Scientist: Which surface are we covering? The target is the Smr domain-containing protein from Eubacteriales, and the binder, an antibody Fv, sits on helices and neighbouring loops rich in basic residues, with greasy patches between them.
Target sequence: MINRMDRVKRYGLDLSVDIHGMRAYAARCLLVQLLPLAARDRDAKVLIVIHGFHSGTVLRDMVRKELKSPFIKERRPGMTDGQTILVLNKKKQGPYL
Starting design, our first template: VH: QVQLQESGPGLVKPSETLSLTCTVSGFDILVYYWSWIRQPPGKGLEWIGYILDESYKKFHSPLKSRVTISVDTSKNQFSLKLSSVTAADTAVYYCAKIDFNLLSDDLVAIYFDYWGQGTLVTVSS VL: DIQMTQSPSSLSASVGDRVTITCRASENIDNELAWYQQKQGKAPKLLLYAADNLQDGVPSRFSGSGSGTDYTLTISSLQPEDFATYFCQHGSGETVTFGQGTKLEIK

Folding the sequences together gives this model.
Amino acid sequence: MINRMDRVKRYGLDLSVDIHGMRAYAARCLLVQLLPLAARDRDAKVLIVIHGFHSGTVLRDMVRKELKSPFIKERRPGMTDGQTILVLNKKKQGPYL
Amino acid sequence: QVQLQESGPGLVKPSETLSLTCTVSGFDILVYYWSWIRQPPGKGLEWIGYILDESYKKFHSPLKSRVTISVDTSKNQFSLKLSSVTAADTAVYYCAKIDFNLLSDDLVAIYFDYWGQGTLVTVSS
Amino acid sequence: DIQMTQSPSSLSASVGDRVTITCRASENIDNELAWYQQKQGKAPKLLLYAADNLQDGVPSRFSGSGSGTDYTLTISSLQPEDFATYFCQHGSGETVTFGQGTKLEIK
């Protein structure tokens, strides 16, 4: 179950999630719950993660280096240092209910 | 419905490795998170550890050096290995599904919404 | 690690009674608390999460309250099927700790 859907927005056909200001563990929990749903979304090919960079790199490093998910095909830097693009693995199974 | 079922030897000799498997049905194991908990006979519950993803595992501090938790996605199973067992490791072992509640940007409540039925493991010569 | 202390360790009550079980954490846990019921020979069953949220399928006679270090499970009108052992549990990103349990018996 995902709470904090207020942080998730449609971005064109894709999805974005703003984890800025979250503790890294809480952000990880949000992402690991969100990724299967994002992978199953009809239109989204990427999930854009907005994590910031000003207060240090803890969130960025978690997203770019630490997080393991079968629903991530590829990771790309976003348009700014405060963003990471997660290319979704659309062929993986996620929750169907 | 989620169903979790523990399996493994019910008797383990001292100094050997306790090895248990939890078979998950009703859900794809890749989309949820898992824990092992034990209960010595007539005593309370003791958390052993959990796995959020392969890069994020947490273990009960006194057990940490002896515990391995892993996931086998091809079999929809996750496992526990507890090395160098003694009689103090005799317990009913439960596998459980983790659920989260994000209370704030800083706080995550972790609890266990589904449990296996438990399996007794006795450590004895 | 955070320690969870339940009180009382056991109690006897009659069907229809209002029952209160308390759980005290060694430090502020900010509602990172769950309650479980365990019947003899069975796995624990989740009753409440995040201090006061009722799990689906749990009867409304069960409720939770509290904040900071002090939390309470209440059964408003005890039923025969409620005789069991009850555990509180703190769980966070770092660790999980259970209370020692409270055994609720028929008077």
């Amino acid at each position: 179950m995902i709470n904090r859907m207020d942080r998730v927005k449609r971005y064109g056909l894709d999805l974005s999630v703003d984890i800025h200001g979250m503790r890294a563990y809480a952000a990880r929990c949000l992402l690991v719950q969100l990724l299967p749903l994002a992978a199953r979304d009809r239109d989204a090919k990427v999930l854009i993660v907005i994590h910031g960079f000003h207060s240090g790199t803890v969130l960025r490093d978690m997203v770019r280096k630490e997080l393991k998910s079968p629903f991530i095909k590829e990771r790309r830097p976003g348009m700014t240092d405060g963003q990471t693009i997660l290319v979704l693995n659309k062929k993986k199974q996620g929750p169907y209910l | 419905q989620v169903q979790l079922q523990e399996s493994g030897p019910g008797l383990v000799k001292p100094s050997e490795t306790l090895s248990l498997t939890c078979t998950v049905s009703g859900f794809d194991i890749l989309v949820y998170y898992w824990s092992w908990i034990r209960q010595p006979p007539g005593k309370g519950l003791e958390w052993i550890g959990y796995i959020l993803d392969e890069s994020y595992k947490k273990f009960h501090s006194p057990l940490k050096s002896r515990v391995t938790i892993s996931v086998d996605t091809s079999k929809n199973q996750f496992s526990l290995k507890l090395s160098s067992v003694t009689a103090a490791d005799t317990a009913v072992y439960y596998c459980a599904k983790i659920d989260f509640n994000l209370l704030s940007d800083d706080l995550v409540a972790i609890y266990f919404d589904y449990w296996g039925q438990g399996t007794l493991v006795t450590v004895s010569s | 690690d955070i320690q969870m202390t339940q009180s009382p360790s056991s109690l006897s009550a009659s069907v229809g009674d209002r029952v209160t079980i308390t759980c005290r954490a060694s430090e502020n846990i900010d509602n990172e608390l769950a309650w479980y019921q365990q019947k003899q020979g069975k796995a624990p069953k989740l009753l409440l999460y995040a201090a006061d949220n009722l799990q689906d399928g749990v009867p409304s006679r069960f409720s939770g309250s509290g904040s900071g270090t002090d939390y309470t499970l209440t059964i408003s009108s005890l039923q025969p099927e409620d005789f069991a052992t009850y555990f509180c549990q703190h769980g966070s990103g770092e660790t999980v700790t259970f209370g020692q349990g409270t055994k609720l018996e028929i008077k």
I count residues sequentially along each chain, HC for heavy and LC for light. What holds the two together?

Colleague: Mostly HC. D53 and S55 meet target R28, and D105 forms salt bridges with target R4 and R7. F100, L102 and V108 pack along the helix that carries target Y25, C29 and Q33, while L30 and V31 lie near target P70 and F71. Bear in mind that these poses and every verdict below come from computed interface scores; nobody has measured an affinity.

Scientist: Take D to Y at position 53 of HC. D53 makes a salt bridge with target R28 and packs on target K68. Is the mutant predicted to be a stronger binder, a weaker binder, or no change?

Colleague: Weaker binder, by a large predicted margin. The model can't place Y53 reliably, so there are no new contacts to read. Tyrosine has no negative charge to offer R28, which is the likely problem. The template stays.

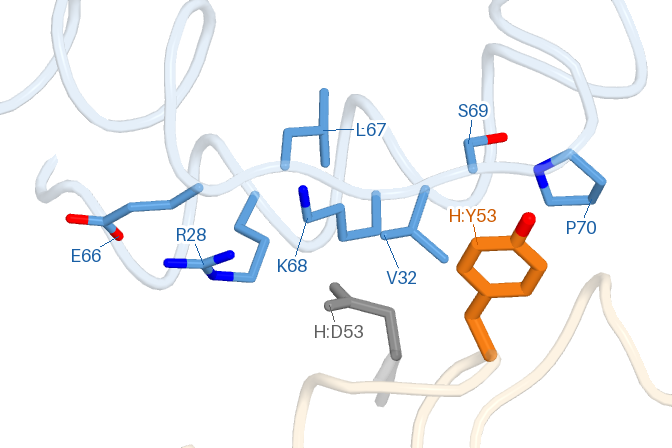
Swap D to Y at HC position 53, old side chain gray, new one orange, with target R28, V32, E66, L67, K68, S69 and P70 in blue. Each close-up shows one of several predicted models, with close polar atoms joined by dashes; some don't hold up in repeat predictions, and the text doesn't count them.

Scientist: Then D to N at the same position, giving up the same contacts with target R28 and K68. Would this mutant be predicted to bind less well than the template?

Colleague: Yes, far less well. Again the pose is too uncertain to interpret. Asparagine is close to aspartate in size but neutral, so the missing charge is the likely cause, and that fits the tyrosine result too. The template is unchanged.

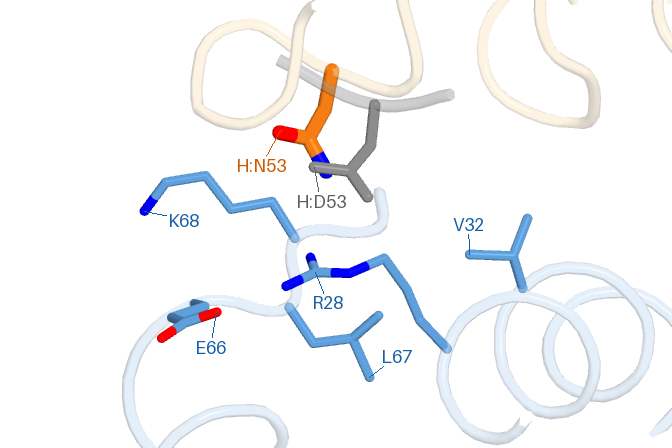
Swap D to N at HC position 53, with target R28, V32, E66, L67 and K68.

Scientist: What does F to N at HC position 100 do to the predicted affinity? F100 packs on target C29 and Q33.

Colleague: Lowers it, and by a lot. The model gives no dependable position for N100. My inference is that a small polar side chain is a poor stand-in for a greasy one against C29. We keep the template.

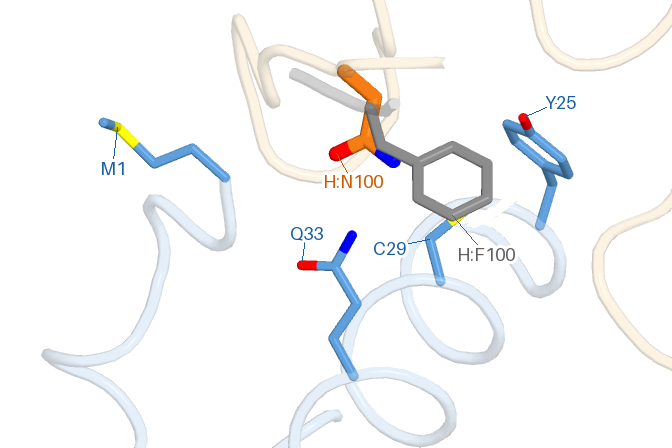
Swap F to N at HC position 100, with target M1, Y25, C29 and Q33.

Scientist: Now a double mutant in HC: D to Y at position 28 and I to D at position 29. D28 only grazes target Q93, and I29 has no lasting contact. Is it a predicted improvement over the template?

Colleague: Yes, a clear one, so both swaps go into the new template. Y28 packs on target R40 and its backbone H-bonds to it; D29 packs on target P36 and forms a salt bridge with R40. Nearby, HC Y32 now packs on target S69 and P70, and the D99 side chain H-bonds to the backbone of target M1. HC Y33 loses its H-bond to the backbone of target V32. An acid beside R40 plausibly helps, but the swaps came together, so neither gets sole credit.

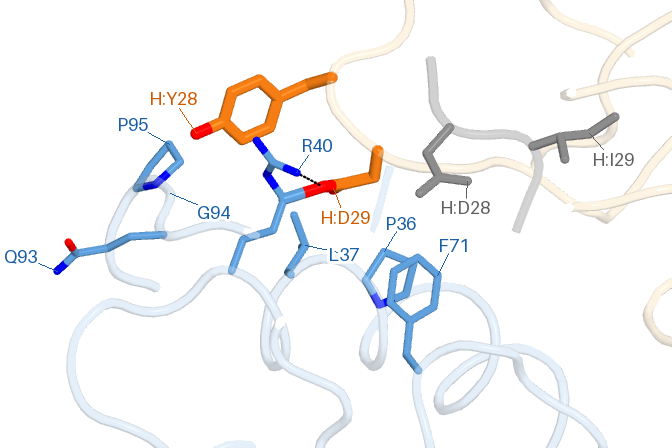
Swaps D to Y at HC position 28 and I to D at 29, the old binder laid onto the new pose, with target P36, L37, R40, F71, Q93, G94 and P95.

Scientist: L to F at HC position 52. L52 just skims target Y25, R28, C29 and V32. Stronger, weaker, or no change?

Colleague: Weaker binder, with a large predicted loss. F52 does pack on target C29, but Y28 loses its backbone H-bond to target R40, and HC Y32 comes off S69 and P70. Phenylalanine is bulkier than leucine, so it may be crowding the interface. The template stands.

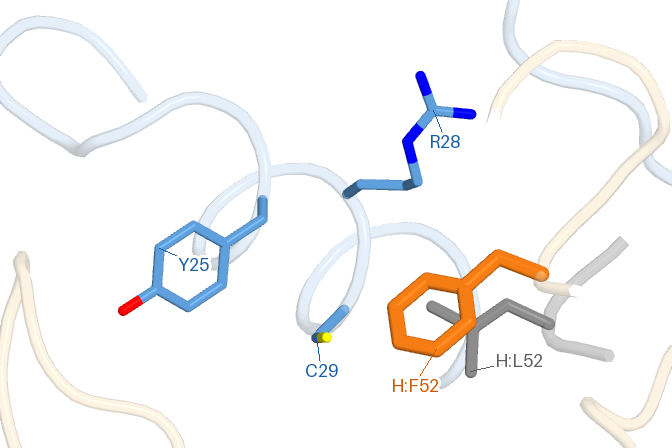
Swap L to F at HC position 52, with target Y25, R28 and C29.

Scientist: Next, Y to V at position 32 and L to V at position 102, both in HC. Y32 packs on target V32, S69, P70 and F71 and H-bonds to S69. L102 packs on target R4, and its backbone H-bonds to target N3. Would this mutant be predicted to bind less well?

Colleague: Yes, less well. V32 of HC has no steady contact left. V102 packs on target R4 and C29 but loses the N3 bond, and D99 loses its H-bond to M1. Two gains, Y28 packing on target Y96 and an F100 backbone H-bond to target Q33, don't make up for it. Valine is much smaller than tyrosine, which may explain the emptied spot at 32, but the pair can't be separated. The template stays.

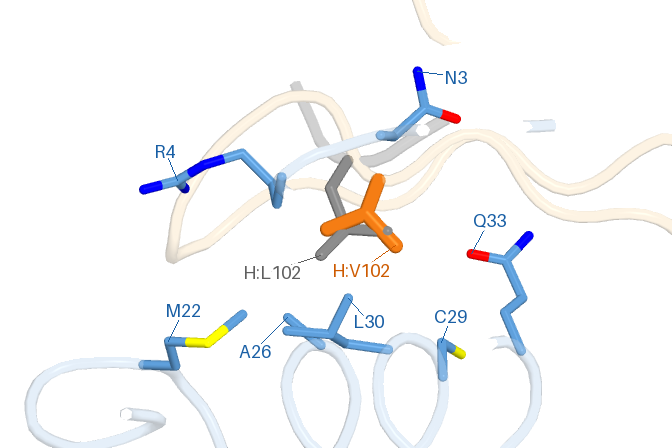
Swap L to V at HC position 102, with target N3, R4, M22, A26, C29, L30 and Q33.

Scientist: What do D to E at HC position 105 and S to K at LC position 92 do to predicted affinity? D105 has salt bridges with target R4 and R7, packing on M22 and a backbone-to-backbone H-bond with R23. S92 merely brushes target Y25.

Colleague: Nothing meaningful; it holds steady. E105 keeps everything except the R4 salt bridge, and K92 finds no lasting contact. HC picks up Y28 packing on target Y96, a Y50 H-bond to Y25 and D53 packing on L67. Glutamate keeps the negative charge, which probably explains the tolerance. Neither swap is carried forward.

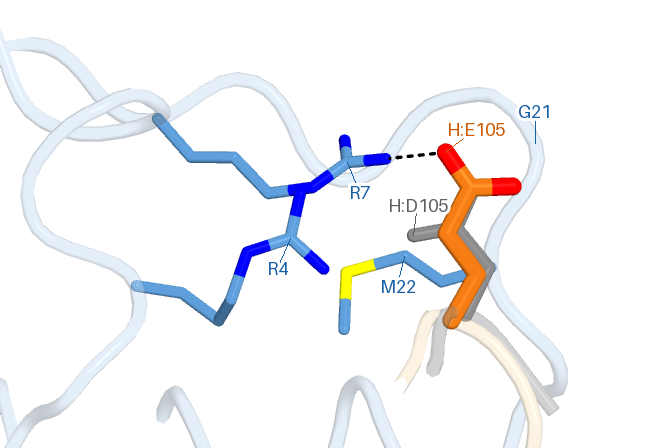
Swap D to E at HC position 105, with target R4, R7, G21 and M22.

Scientist: N to L at HC position 101, where N101 makes only marginal contact with target N3. Is that a predicted improvement?

Colleague: Yes, a clear improvement, and L101 joins the template. It packs on target N3, D99 now packs on target M1, and F100 gains a backbone-to-backbone H-bond with M1. Y28 loses its backbone H-bond to R40. Leucine's greasier side chain probably favors packing here, and as a single swap it earns the credit.

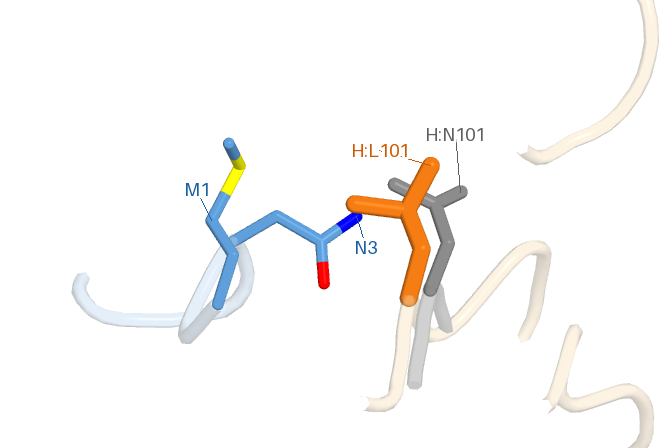
Swap N to L at HC position 101, with target M1 and N3.

Scientist: Y to K at position 33 with L to G at position 102, both HC. Y33 packs on target V32; L102 packs on target R4 and bonds to N3 through its backbone. Stronger, weaker, or no change?

Colleague: Weaker binder, by prediction. K33 still packs on V32, and G102 keeps the N3 bond but not the R4 packing. D99 loses both its contacts with M1, and D53 its packing on K68, while V31 gains packing on P70. Glycine has no side chain to pack with, a likely part of the loss, though the pair hides how much. The template holds.

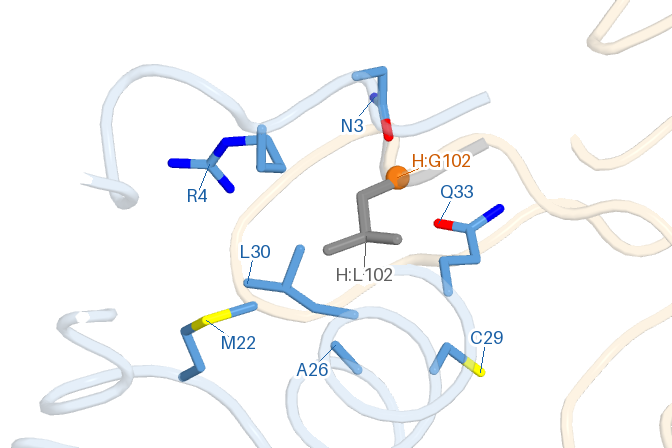
Swap L to G at HC position 102, with target N3, R4, M22, A26, C29, L30 and Q33.

Scientist: Y to D at position 28 and L to K at position 101, again HC. Y28 now only grazes target R40, and L101 packs on target N3. Would this mutant be predicted to bind less well?

Colleague: Yes, less well. D28 gains a salt bridge and packing with R40, yet K101 barely meets N3, and F100 loses its backbone bond with M1. Replacing a greasy leucine with a charged lysine is a plausible cause, but the two swaps aren't tested apart. We stay with the template.

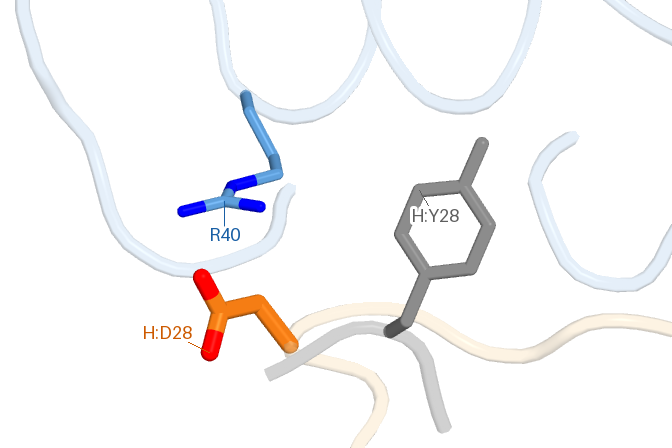
Swap Y to D at HC position 28, with target R40.

Scientist: What about Y to S at position 56 and L to T at position 102 in HC? Y56 packs on target Y25 and R28; L102 has the same R4 and N3 contacts as before. What happens to predicted affinity?

Colleague: It drops sharply. S56 still packs on R28 but not Y25, and E54 loses its packing on K68. T102 keeps both of its contacts. Serine is small and lacks tyrosine's ring, so position 56 is a reasonable suspect, not a proven one. The template remains.

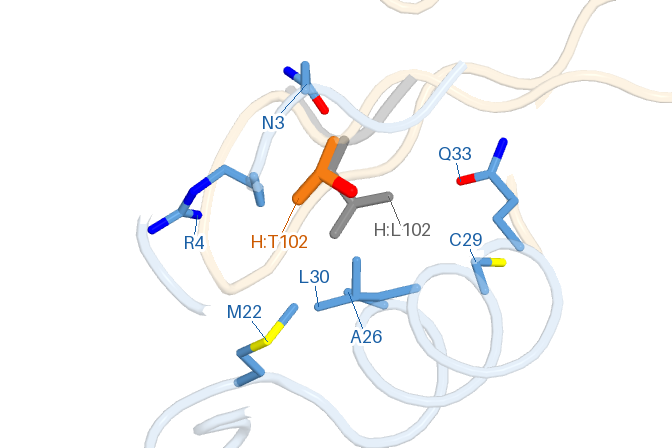
Swap L to T at HC position 102, with target N3, R4, M22, A26, C29, L30 and Q33.

Scientist: L to N at HC position 102, together with Y to F at LC position 49. L102 is as before, and Y49 packs on target M1. Is this a predicted improvement?

Colleague: No, it's on par. N102 keeps the N3 and R4 contacts and adds a side-chain H-bond to the backbone of target A26. F49 still packs on M1, as L101 now does too. Phenylalanine keeps tyrosine's ring, which probably helps preserve the M1 contact. The template doesn't change.

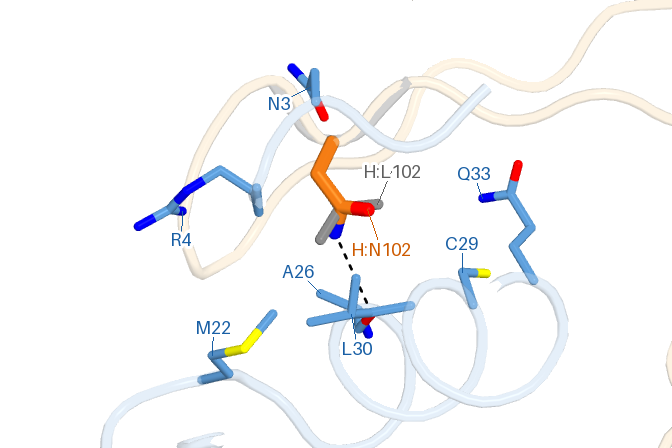
Swap L to N at HC position 102, with target N3, R4, M22, A26, C29, L30 and Q33.

Scientist: Y to F at position 50 and I to Q at position 110, both HC, and both just touching target Y25. Stronger, weaker, or no change?

Colleague: No change predicted. F50 still only grazes Y25, while Q110 H-bonds to it. L52 gains packing on target R28 and V32, and D53 loses its packing on K68. The old contacts were slight, so there was probably little to lose. Neither swap is kept.

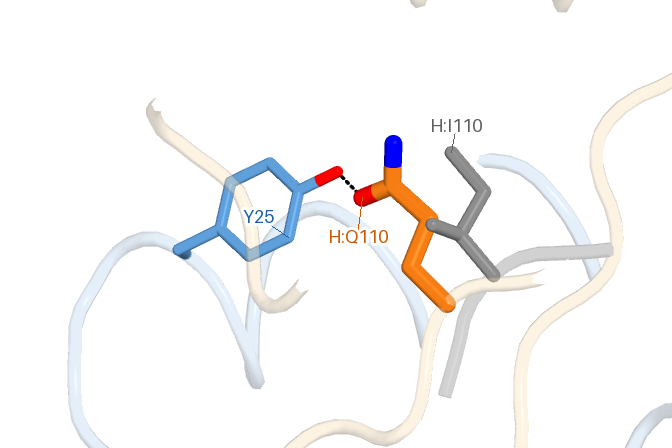
Swap I to Q at HC position 110, with target Y25.

Scientist: L to F at position 52 returns, now with D to P at position 105 in HC. L52 skims target Y25, R28, C29 and V32; D105 holds R4, R7, M22 and R23. Would the mutant be predicted to bind less well?

Colleague: Yes, far less well, and the model has no trustworthy pose for either residue. Proline can't supply aspartate's charge, but F52 alone already did badly on an earlier template, so the share due to P105 is unknown. The template stays.

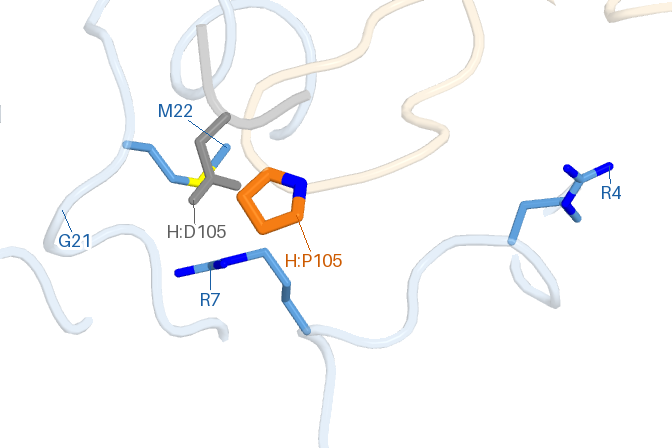
Swap D to P at HC position 105, with target R4, R7, G21 and M22.

Scientist: What does G to N at LC position 93 do to predicted affinity? G93 reaches target Y25 with a backbone H-bond.

Colleague: Nothing meaningful. N93 gives up that bond, but packs on Y25 and H-bonds to target R23. The polar side chain's new contacts may offset the lost one. The template is unchanged.

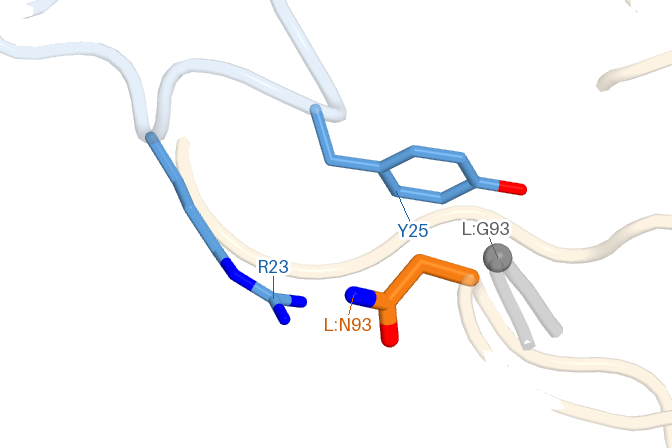
Swap G to N at LC position 93, with target R23 and Y25.

Scientist: F to L at HC position 100. F100 packs on target C29 and Q33, with backbone H-bonds to M1 and Q33. Is it a predicted improvement?

Colleague: No, it's on par. L100 keeps the packing and the M1 bond but loses the backbone bond to Q33. L102 gains packing on C29 and L30, while HC Y32 comes off P70 and D53 off K68. Leucine is greasy too, which likely explains why it is tolerated where asparagine isn't. The template stays.

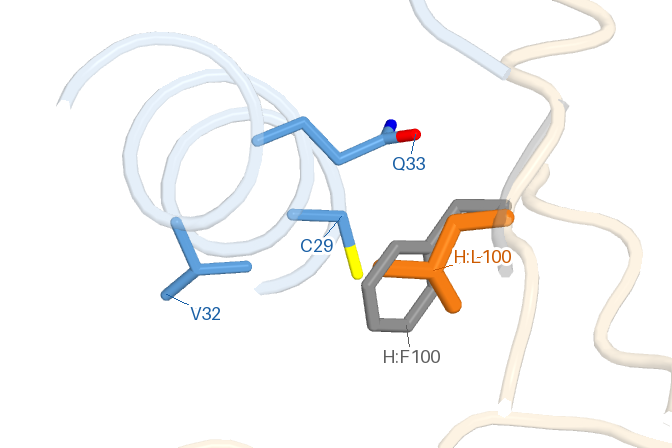
Swap F to L at HC position 100, with target C29, V32 and Q33.

Scientist: So which design comes out best?

Colleague: The template as it now stands: the start plus Y28, D29 and L101 in HC, with LC untouched. It is predicted to be far better than the start, though its modelled interface earns only moderate confidence.
Best design: VH: QVQLQESGPGLVKPSETLSLTCTVSGFYDLVYYWSWIRQPPGKGLEWIGYILDESYKKFHSPLKSRVTISVDTSKNQFSLKLSSVTAADTAVYYCAKIDFLLLSDDLVAIYFDYWGQGTLVTVSS VL: DIQMTQSPSSLSASVGDRVTITCRASENIDNELAWYQQKQGKAPKLLLYAADNLQDGVPSRFSGSGSGTDYTLTISSLQPEDFATYFCQHGSGETVTFGQGTKLEIK

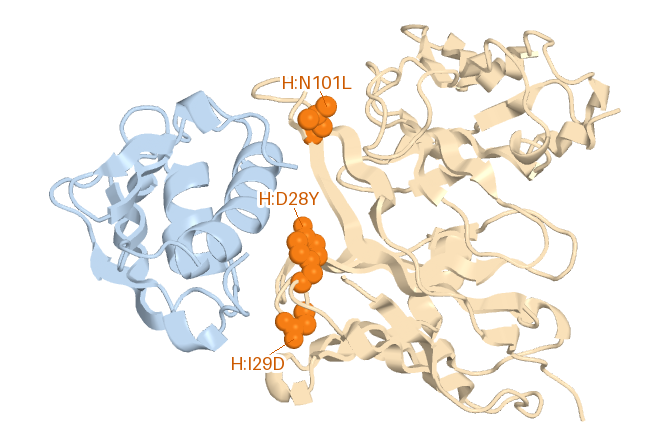
The whole final complex, target pale blue and binder pale orange, with the side chains that differ from the start as orange spheres.

Scientist: What does this target want from a binder?

Colleague: The predictions favor acids facing its basic residues. Keep aspartate at HC 53 for R28, since even neutral asparagine fails there. Keep an acid at 105 for R7 and R4; glutamate passes, and proline is untested by itself. D29 near R40 is promising, but it arrived with Y28.

Against the helix, position 100 wants a greasy side chain, phenylalanine or leucine, not asparagine. Leucine at 101 is favored near N3 and M1. Avoid phenylalanine at 52. Keeping tyrosine at 32 and 56 looks prudent, though both were changed only alongside 102. Position 102 itself is unsettled: asparagine passes, while valine, glycine and threonine appear only in losing pairs. HC 50 and 110 and LC 49, 92 and 93 tolerate the swaps tried, so they look like places to vary for other reasons.